The target is restriction endonuclease subunit S from Helicobacter, possibly a single domain of it: MPEKQESLHTNLADLPLQEALKELRAREVEFRALKEVCALKTGERITIAQMRADAPYPVWGGGTQPTGYYHAYNFEQAITIARAGSAGHVDFQENKFWATDVCFVASQKENMPALIKFVFYVLKSNQGKLRSNLYGATMPKLNKEALYNFPLPLPPLFIQERIVTILDCLTELTAELTARKNNSITILMRF

We start from this 63-residue minibinder: MKSFKDILKEFLKEIKEALKEAEEYKEEEESSGKDSPSKENLAAVFFIVFIILDKLEKLLALA

This is the structural model for those sequences.
Amino acid sequence: MPEKQESLHTNLADLPLQEALKELRAREVEFRALKEVCALKTGERITIAQMRADAPYPVWGGGTQPTGYYHAYNFEQAITIARAGSAGHVDFQENKFWATDVCFVASQKENMPALIKFVFYVLKSNQGKLRSNLYGATMPKLNKEALYNFPLPLPPLFIQERIVTILDCLTELTAELTARKNNSITILMRF
Amino acid sequence: MKSFKDILKEFLKEIKEALKEAEEYKEEEESSGKDSPSKENLAAVFFIVFIILDKLEKLLALA
């Protein structure tokens, strides 16, 4: 516990925040449409009958959790954006997965100076703007054009790397503190 | 030695300073004309700083 608390303190103190902010102010930064920056696709439909609980790859559709598991994958290390269900929900998939036809996928473009994790953080932080473009009253769906034309700031790669480092650290700290809070609530409920 | 909350407050202070400096660049650009950062560059700075700020505010609420 004390060693873990000191590790959190040390990691936070080592963040390159001041350098990133200074460099951000000193550089030209353009906005570009998401479709110019990433490879954008939808996944491919499979049925529930094709899924098995013991299969290796999670299936991502329109939810905030995997729909099931499948024996094949069609993407890896990519952003998922729910088109329907929890429309506008943005996640990042570190590992291989199967995206269905109700899941938009944004992947790294090799010829573009854009880190996929930087793009993920921009989209994740702007889920509200994405969701302002839903259509259909009964079954809200994310407008493809609103997603594909979503404007991204595109600073130089080294700035993107520093920003991702900061945001990864803050995200990890947030997750750790949330887990500790939930664990304390669980203990109290049992007594 | 700095506490976890003290470090977070320093990050918040740096974010606020970055926003203030960006606002000063905006005012300087409007009065001087040419040698200031573009409006797109300032918008990008604010956009990115707000992403960091949102994460930091959520972290502070947990602390």

The site is largely helical and hydrophobic. The binder's first helix follows target L12, L17 and L21, while its second runs from target V29 and F31 past V122 and L167 to L177. Every structure and binding outcome here is a computational estimate, and none has been measured.

## F47Q

We begin with binder F47, which lies against target V122, N126 and P153. We swap it for glutamine, and predicted binding is enhanced, so this becomes the working design. Q47 keeps only the P153 contact. Perhaps a polar side chain suits the neighbourhood of N126 better than a ring.

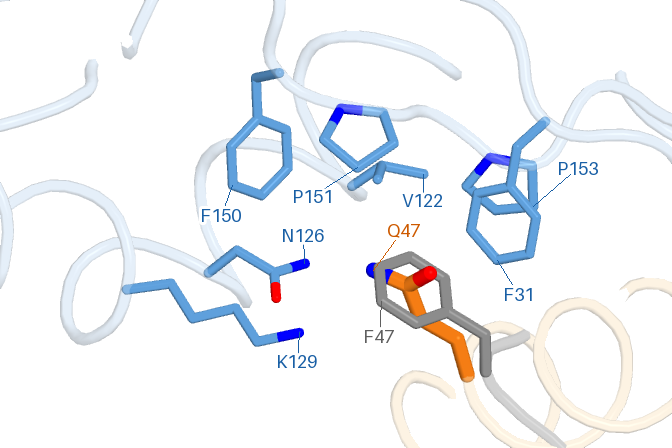
F47Q, with the old side chain gray, the new one orange, and target residues including V122, N126 and P153 blue. Here and below, any dashes link polar atoms that lie close in one sampled model; a bond that most other predictions lack is treated as absent in the text.

## L62A

Near the end of the second helix, binder L62 touches target T174, L177 and K181. The alanine variant is classed as sharply reducing predicted affinity. It has no reliable bound arrangement, possibly because a methyl group cannot reach across this patch.

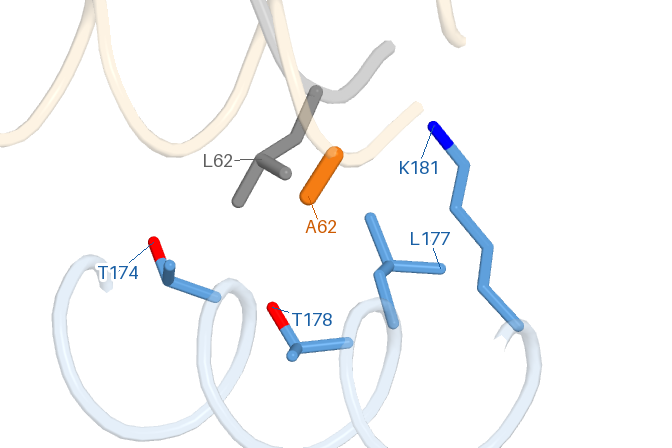
L62A beside target T174, L177 and K181.

## L62R

Now arginine replaces that leucine against target T174, L177 and K181. Carrying L62R, the binder is predicted to bind far worse than the working design, again without a dependable placement. Length alone seems insufficient, suggesting that leucine's hydrophobic bulk matters. We keep L62.

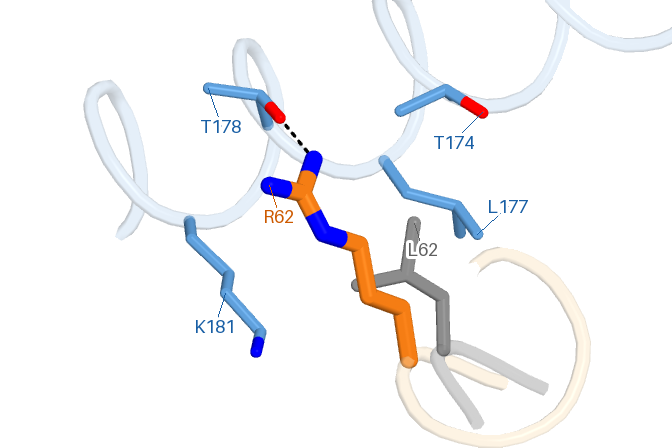
L62R beside target T174, L177 and K181.

## E40F

Binder E40 rests on target F31. With phenylalanine there, predicted binding worsens, and E40 stays. Two aromatic rings can pack well together, but the complex is too uncertain to tell us why this pairing does not help.

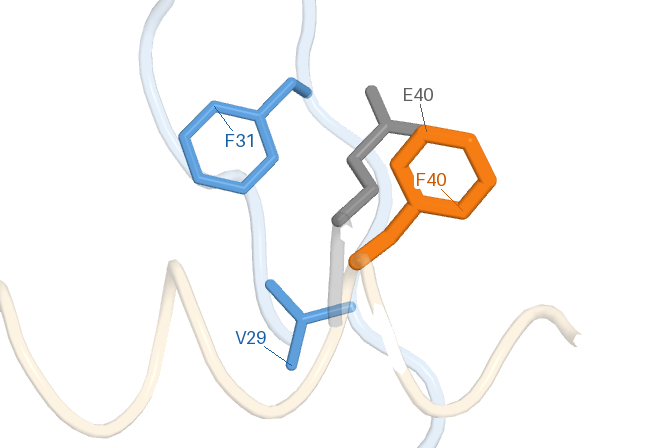
E40F near target V29 and F31.

## I15L

In the first helix, binder I15 meets target L17 and L21. Changing it to leucine has essentially no net effect on predicted binding. The new side chain touches the same pair, so either shape appears acceptable. The working design retains I15.

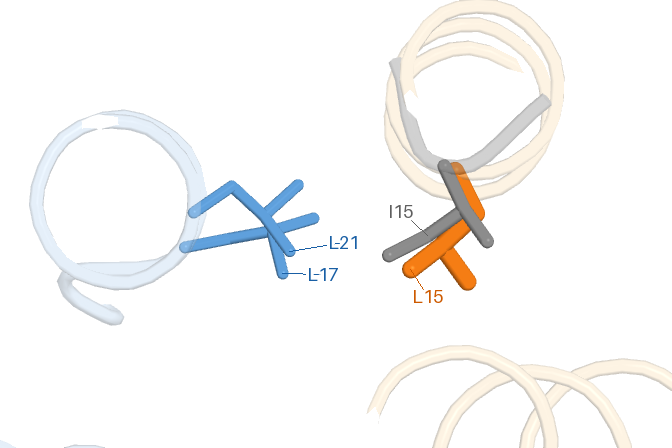
I15L with target L17 and L21.

## I51V

Binder I51 sits mid-helix against target V122, S125 and L167. The valine variant registers as a large loss of predicted affinity, so we keep isoleucine. No trustworthy pose emerges, though removing a carbon may leave this patch underfilled.

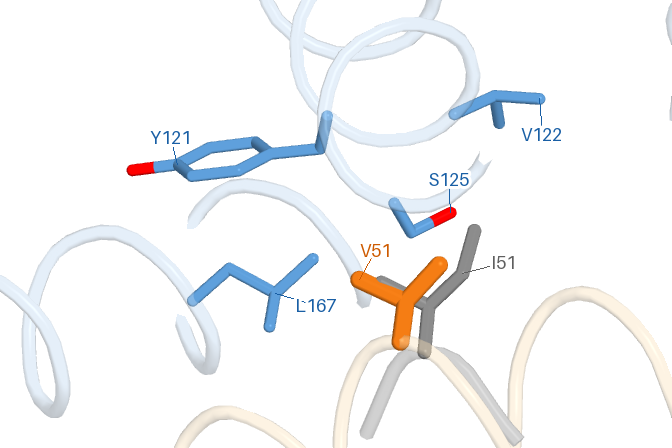
I51V among target V122, S125 and L167.

## F4I/E40G/N41S/I51V

Binder F4 touches target L8, L12, L173 and L177, and binder E40 touches target F31. Binder N41 hydrogen-bonds to the target's V29 backbone, and I51 sits as before. Carrying all four swaps, the binder is expected to bind worse, and none is kept.

Binder I4 retains only target L173, G40 barely reaches the target, and V51 loses target V122. Binder S41 adds a bond to the target's R27 backbone. The setback is smaller than with I51V alone, so something may compensate, but we cannot say which swap.

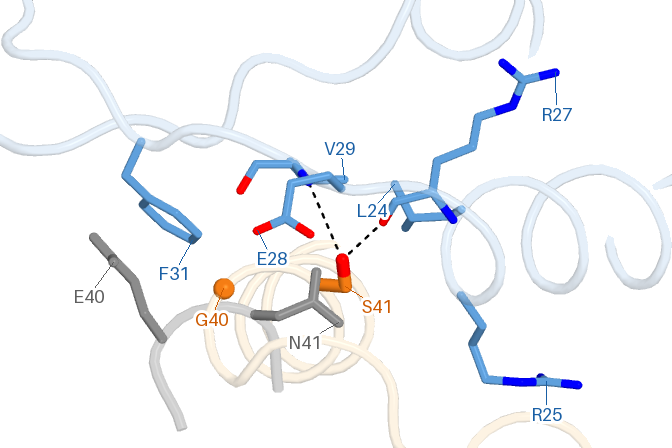
N41S and E40G near target R27, V29 and F31.

## S3N/L8V

Binder S3 grazes target H9, while binder L8 leans on target L12. Computed binding with S3N/L8V worsens, and we drop the pair. The asparagine finds no lasting partner and the valine hardly reaches L12. Lost packing is a plausible cause, though neither swap is tested alone.

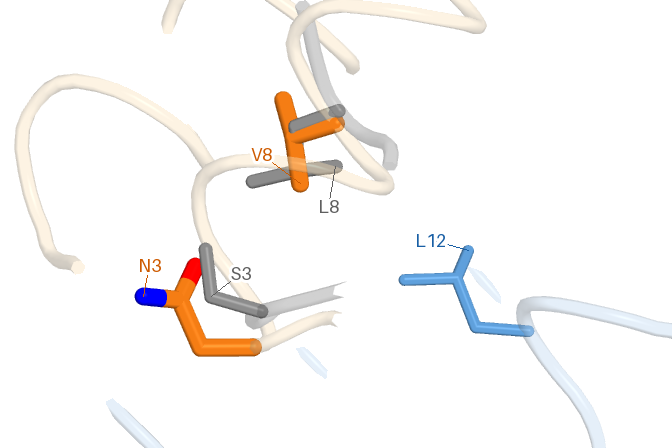
L8V and S3N, shown with target L12.

## I52F/A63M

Binder I52 lightly contacts target L17, I166, L167 and L170, and binder A63 brushes target L177. We enlarge both, and what follows is a severe predicted impairment, so neither stays. Without a credible pose, crowding by either new side chain is only a guess.

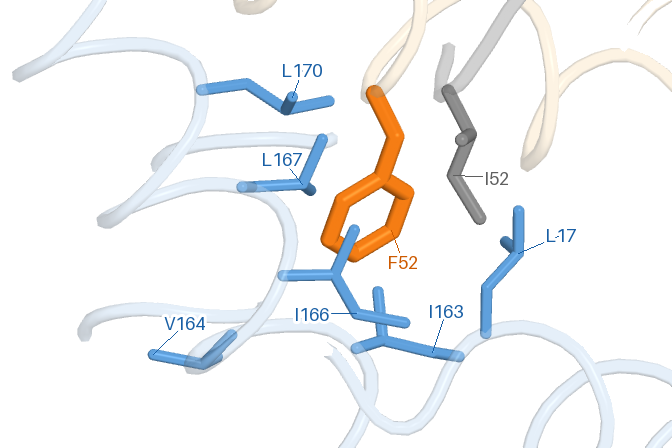
I52F overlaid on the earlier pose, near target L17, I166, L167 and L170.

## Q47S

We return to binder Q47, which contacts target P153. The serine variant counts as strongly affinity-reducing in the prediction, and its placement is unresolved. Polarity alone apparently is not enough, and reach may matter too. Glutamine remains.

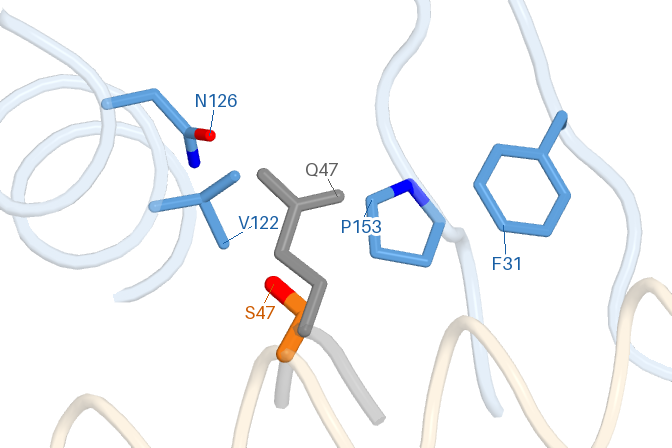
Q47S with target V122, N126 and P153.

## A22E

Binder A22, in the first helix, has no consistent target contact. Carrying glutamate there, the binder is predicted to bind far better, and this becomes the working design.

E22 has no steady partner either, so its contacts do not explain the gain. Farther away, binder F4 shifts from target L8 and L177 toward L15 and L17, which suggests a change in how the helix sits.

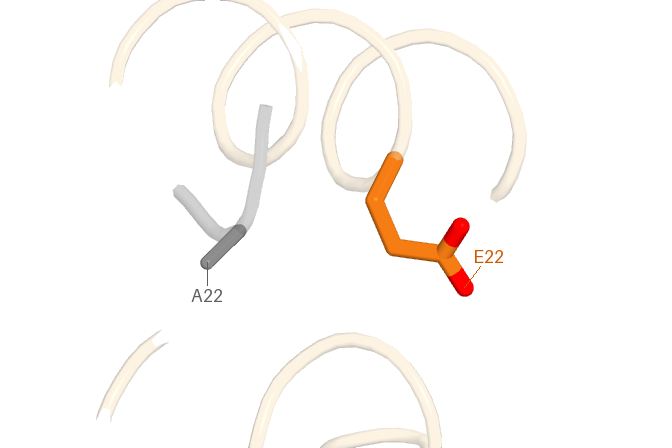
A22E with the old binder overlaid on the new pose, and no target residue near enough to draw.

## A18V/E40G/V45K/L59A

Binder A18 skims target R25, E40 meets target F31, V45 contacts target L24 and V29, and L59 lies along target L173, T174 and L177. Modelled binding with these swaps improves, and all four enter the working design.

Binder K45 keeps valine's contacts and hydrogen-bonds to the backbone of target L24, R25 and R27. Lysine can do both because its hydrocarbon stem ends in an amino group suited to carbonyl oxygens. Binder V18 reaches target L21, while binder G40 and A59 make only faint contact. The new interactions may outweigh the losses, but no single swap can take the credit.

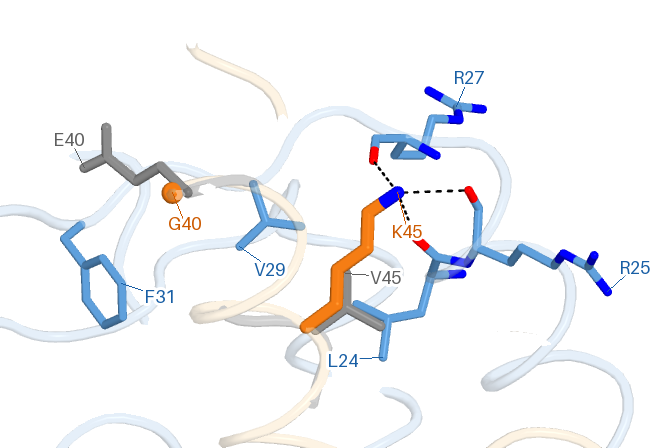
V45K and E40G with target L24, R25, R27, V29 and F31.

## I51R

Binder I51 still contacts target V122, S125 and L167. We substitute arginine, and predicted binding is greatly impaired, leaving no convincing pose. A long, charged side chain probably fits this mostly nonpolar patch poorly. Given the valine result, both size and chemistry seem important, and I51 stays.

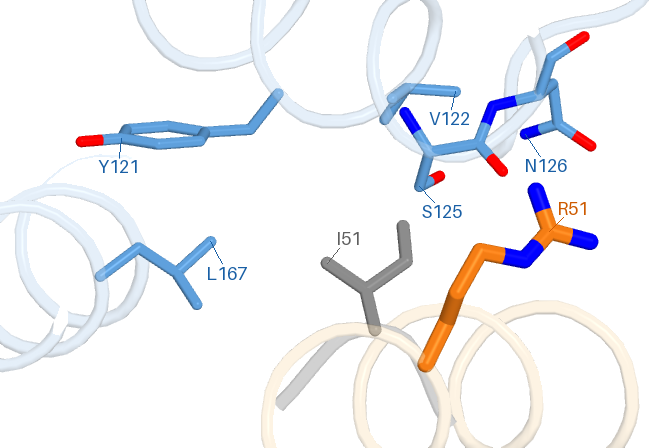
I51R overlaid on the earlier pose, among target V122, S125 and L167.

## F4I

Binder F4 now touches target L8, H9, L12 and L173. The isoleucine variant is computed to be roughly affinity-neutral. It keeps all those partners except L8, so a smaller hydrophobic residue seems adequate. We continue with F4.

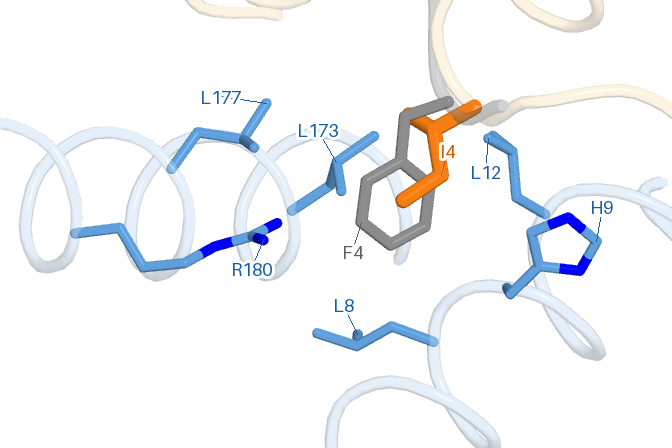
F4I beside target L8, H9, L12 and L173.

## I7V/L8R/A43L/I51V

Binder I7 contacts target H9, L12 and A13, and binder L8 contacts target L12 and L173. Binder A43 faces target F31, and I51 occupies its usual patch. Carrying these swaps, the binder is expected to bind far worse, so we discard them. Its position is uncertain. I51V is a suspect from its earlier test, though a charge among leucines could also hurt.

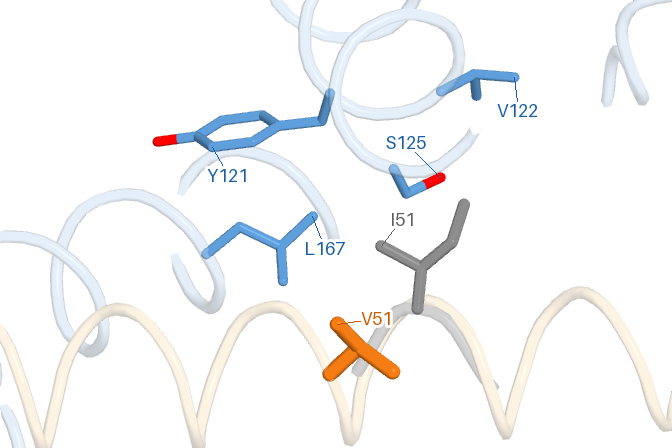
I51V overlaid on the earlier pose, with target V122, S125 and L167.

## F11Y/V49L

Binder F11 nestles against target L12, L15 and L17, while binder V49 only grazes target L21 and L24. Predicted binding with F11Y/V49L improves, and both join the working design.

Tyrosine preserves the ring's contacts and adds hydrogen bonds to the backbone of target L12 and A13, presumably through its hydroxyl. The longer leucine settles against target L24. Either or both could account for the gain.

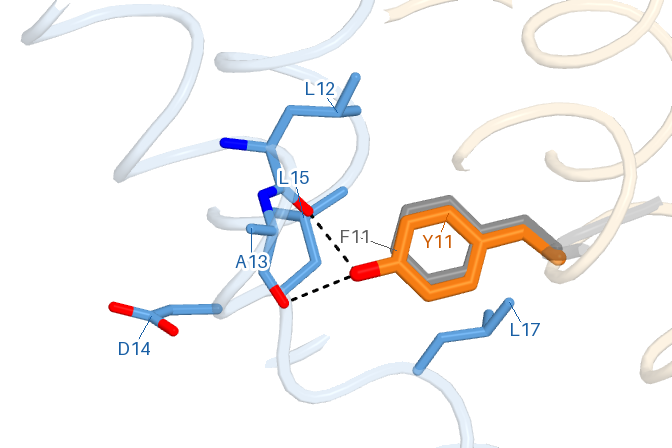
F11Y with target L12, A13, L15 and L17.

## F4I/Y11F/Q47A/I52L

Binder F4 and Y11 hold the contacts just described. Binder Q47 now hydrogen-bonds to target N126 besides touching P153, and binder I52 meets target I163. We change all four, and a large predicted impairment follows, so none is adopted. No clear pose remains. Removing the hydrogen-bonding groups of Y11 and Q47 may contribute, but we cannot separate the effects.

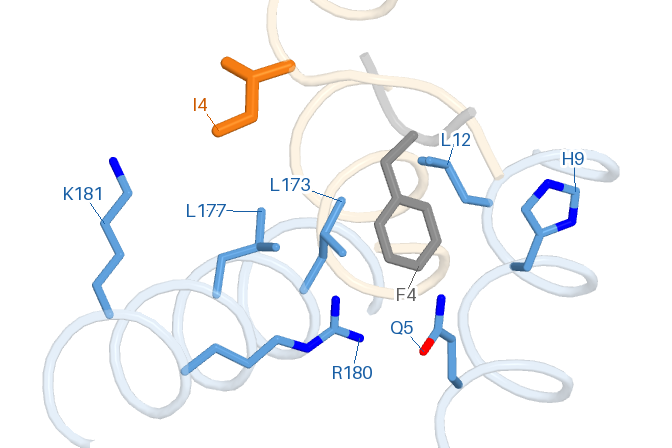
F4I overlaid on the earlier pose, near target H9, L12 and L173.

## What the predictions favor

The overall best design carries F11Y/A18V/A22E/E40G/V45K/F47Q/V49L/L59A and is predicted to bind far better than the start, with a confidently modelled interface: MKSFKDILKEYLKEIKEVLKEEEEYKEEEESSGKDSPSKGNLAAKFQILFIILDKLEKALALA

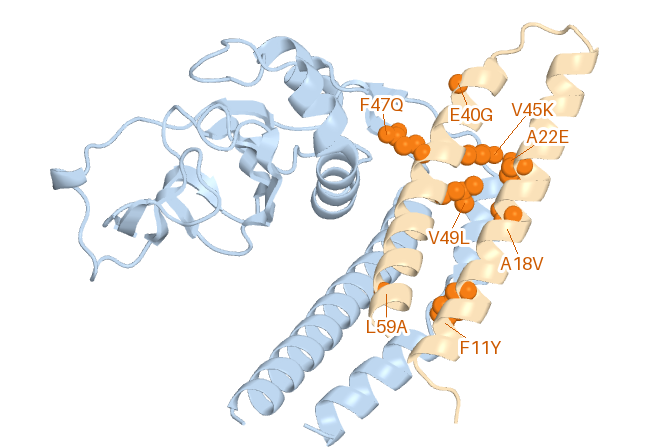
The final complex, with the target pale blue, the binder pale orange, and side chains changed from the start as orange spheres.

So what does this target want? The predictions favor well-fitted hydrophobic side chains along both helices. The clearest cases are binder I51, against target V122 and L167, and binder L62, against target T174 and L177. Binder positions 4, 7, 8, 15, 18, 48 and 49 extend that surface, with some freedom of shape at 4 and 15.

They also favor polar groups with enough reach. Glutamate at binder 22 and glutamine at 47 each help as single swaps, and in the final model they pair with target R25 and N126, respectively. Binder Y11 and K45 combine packing with bonds to the target backbone, although their support comes from combined swaps.

Finally, the predictions argue against shortening binder 51 or 62, putting arginine at either, shrinking 47 to serine, or placing phenylalanine at 40.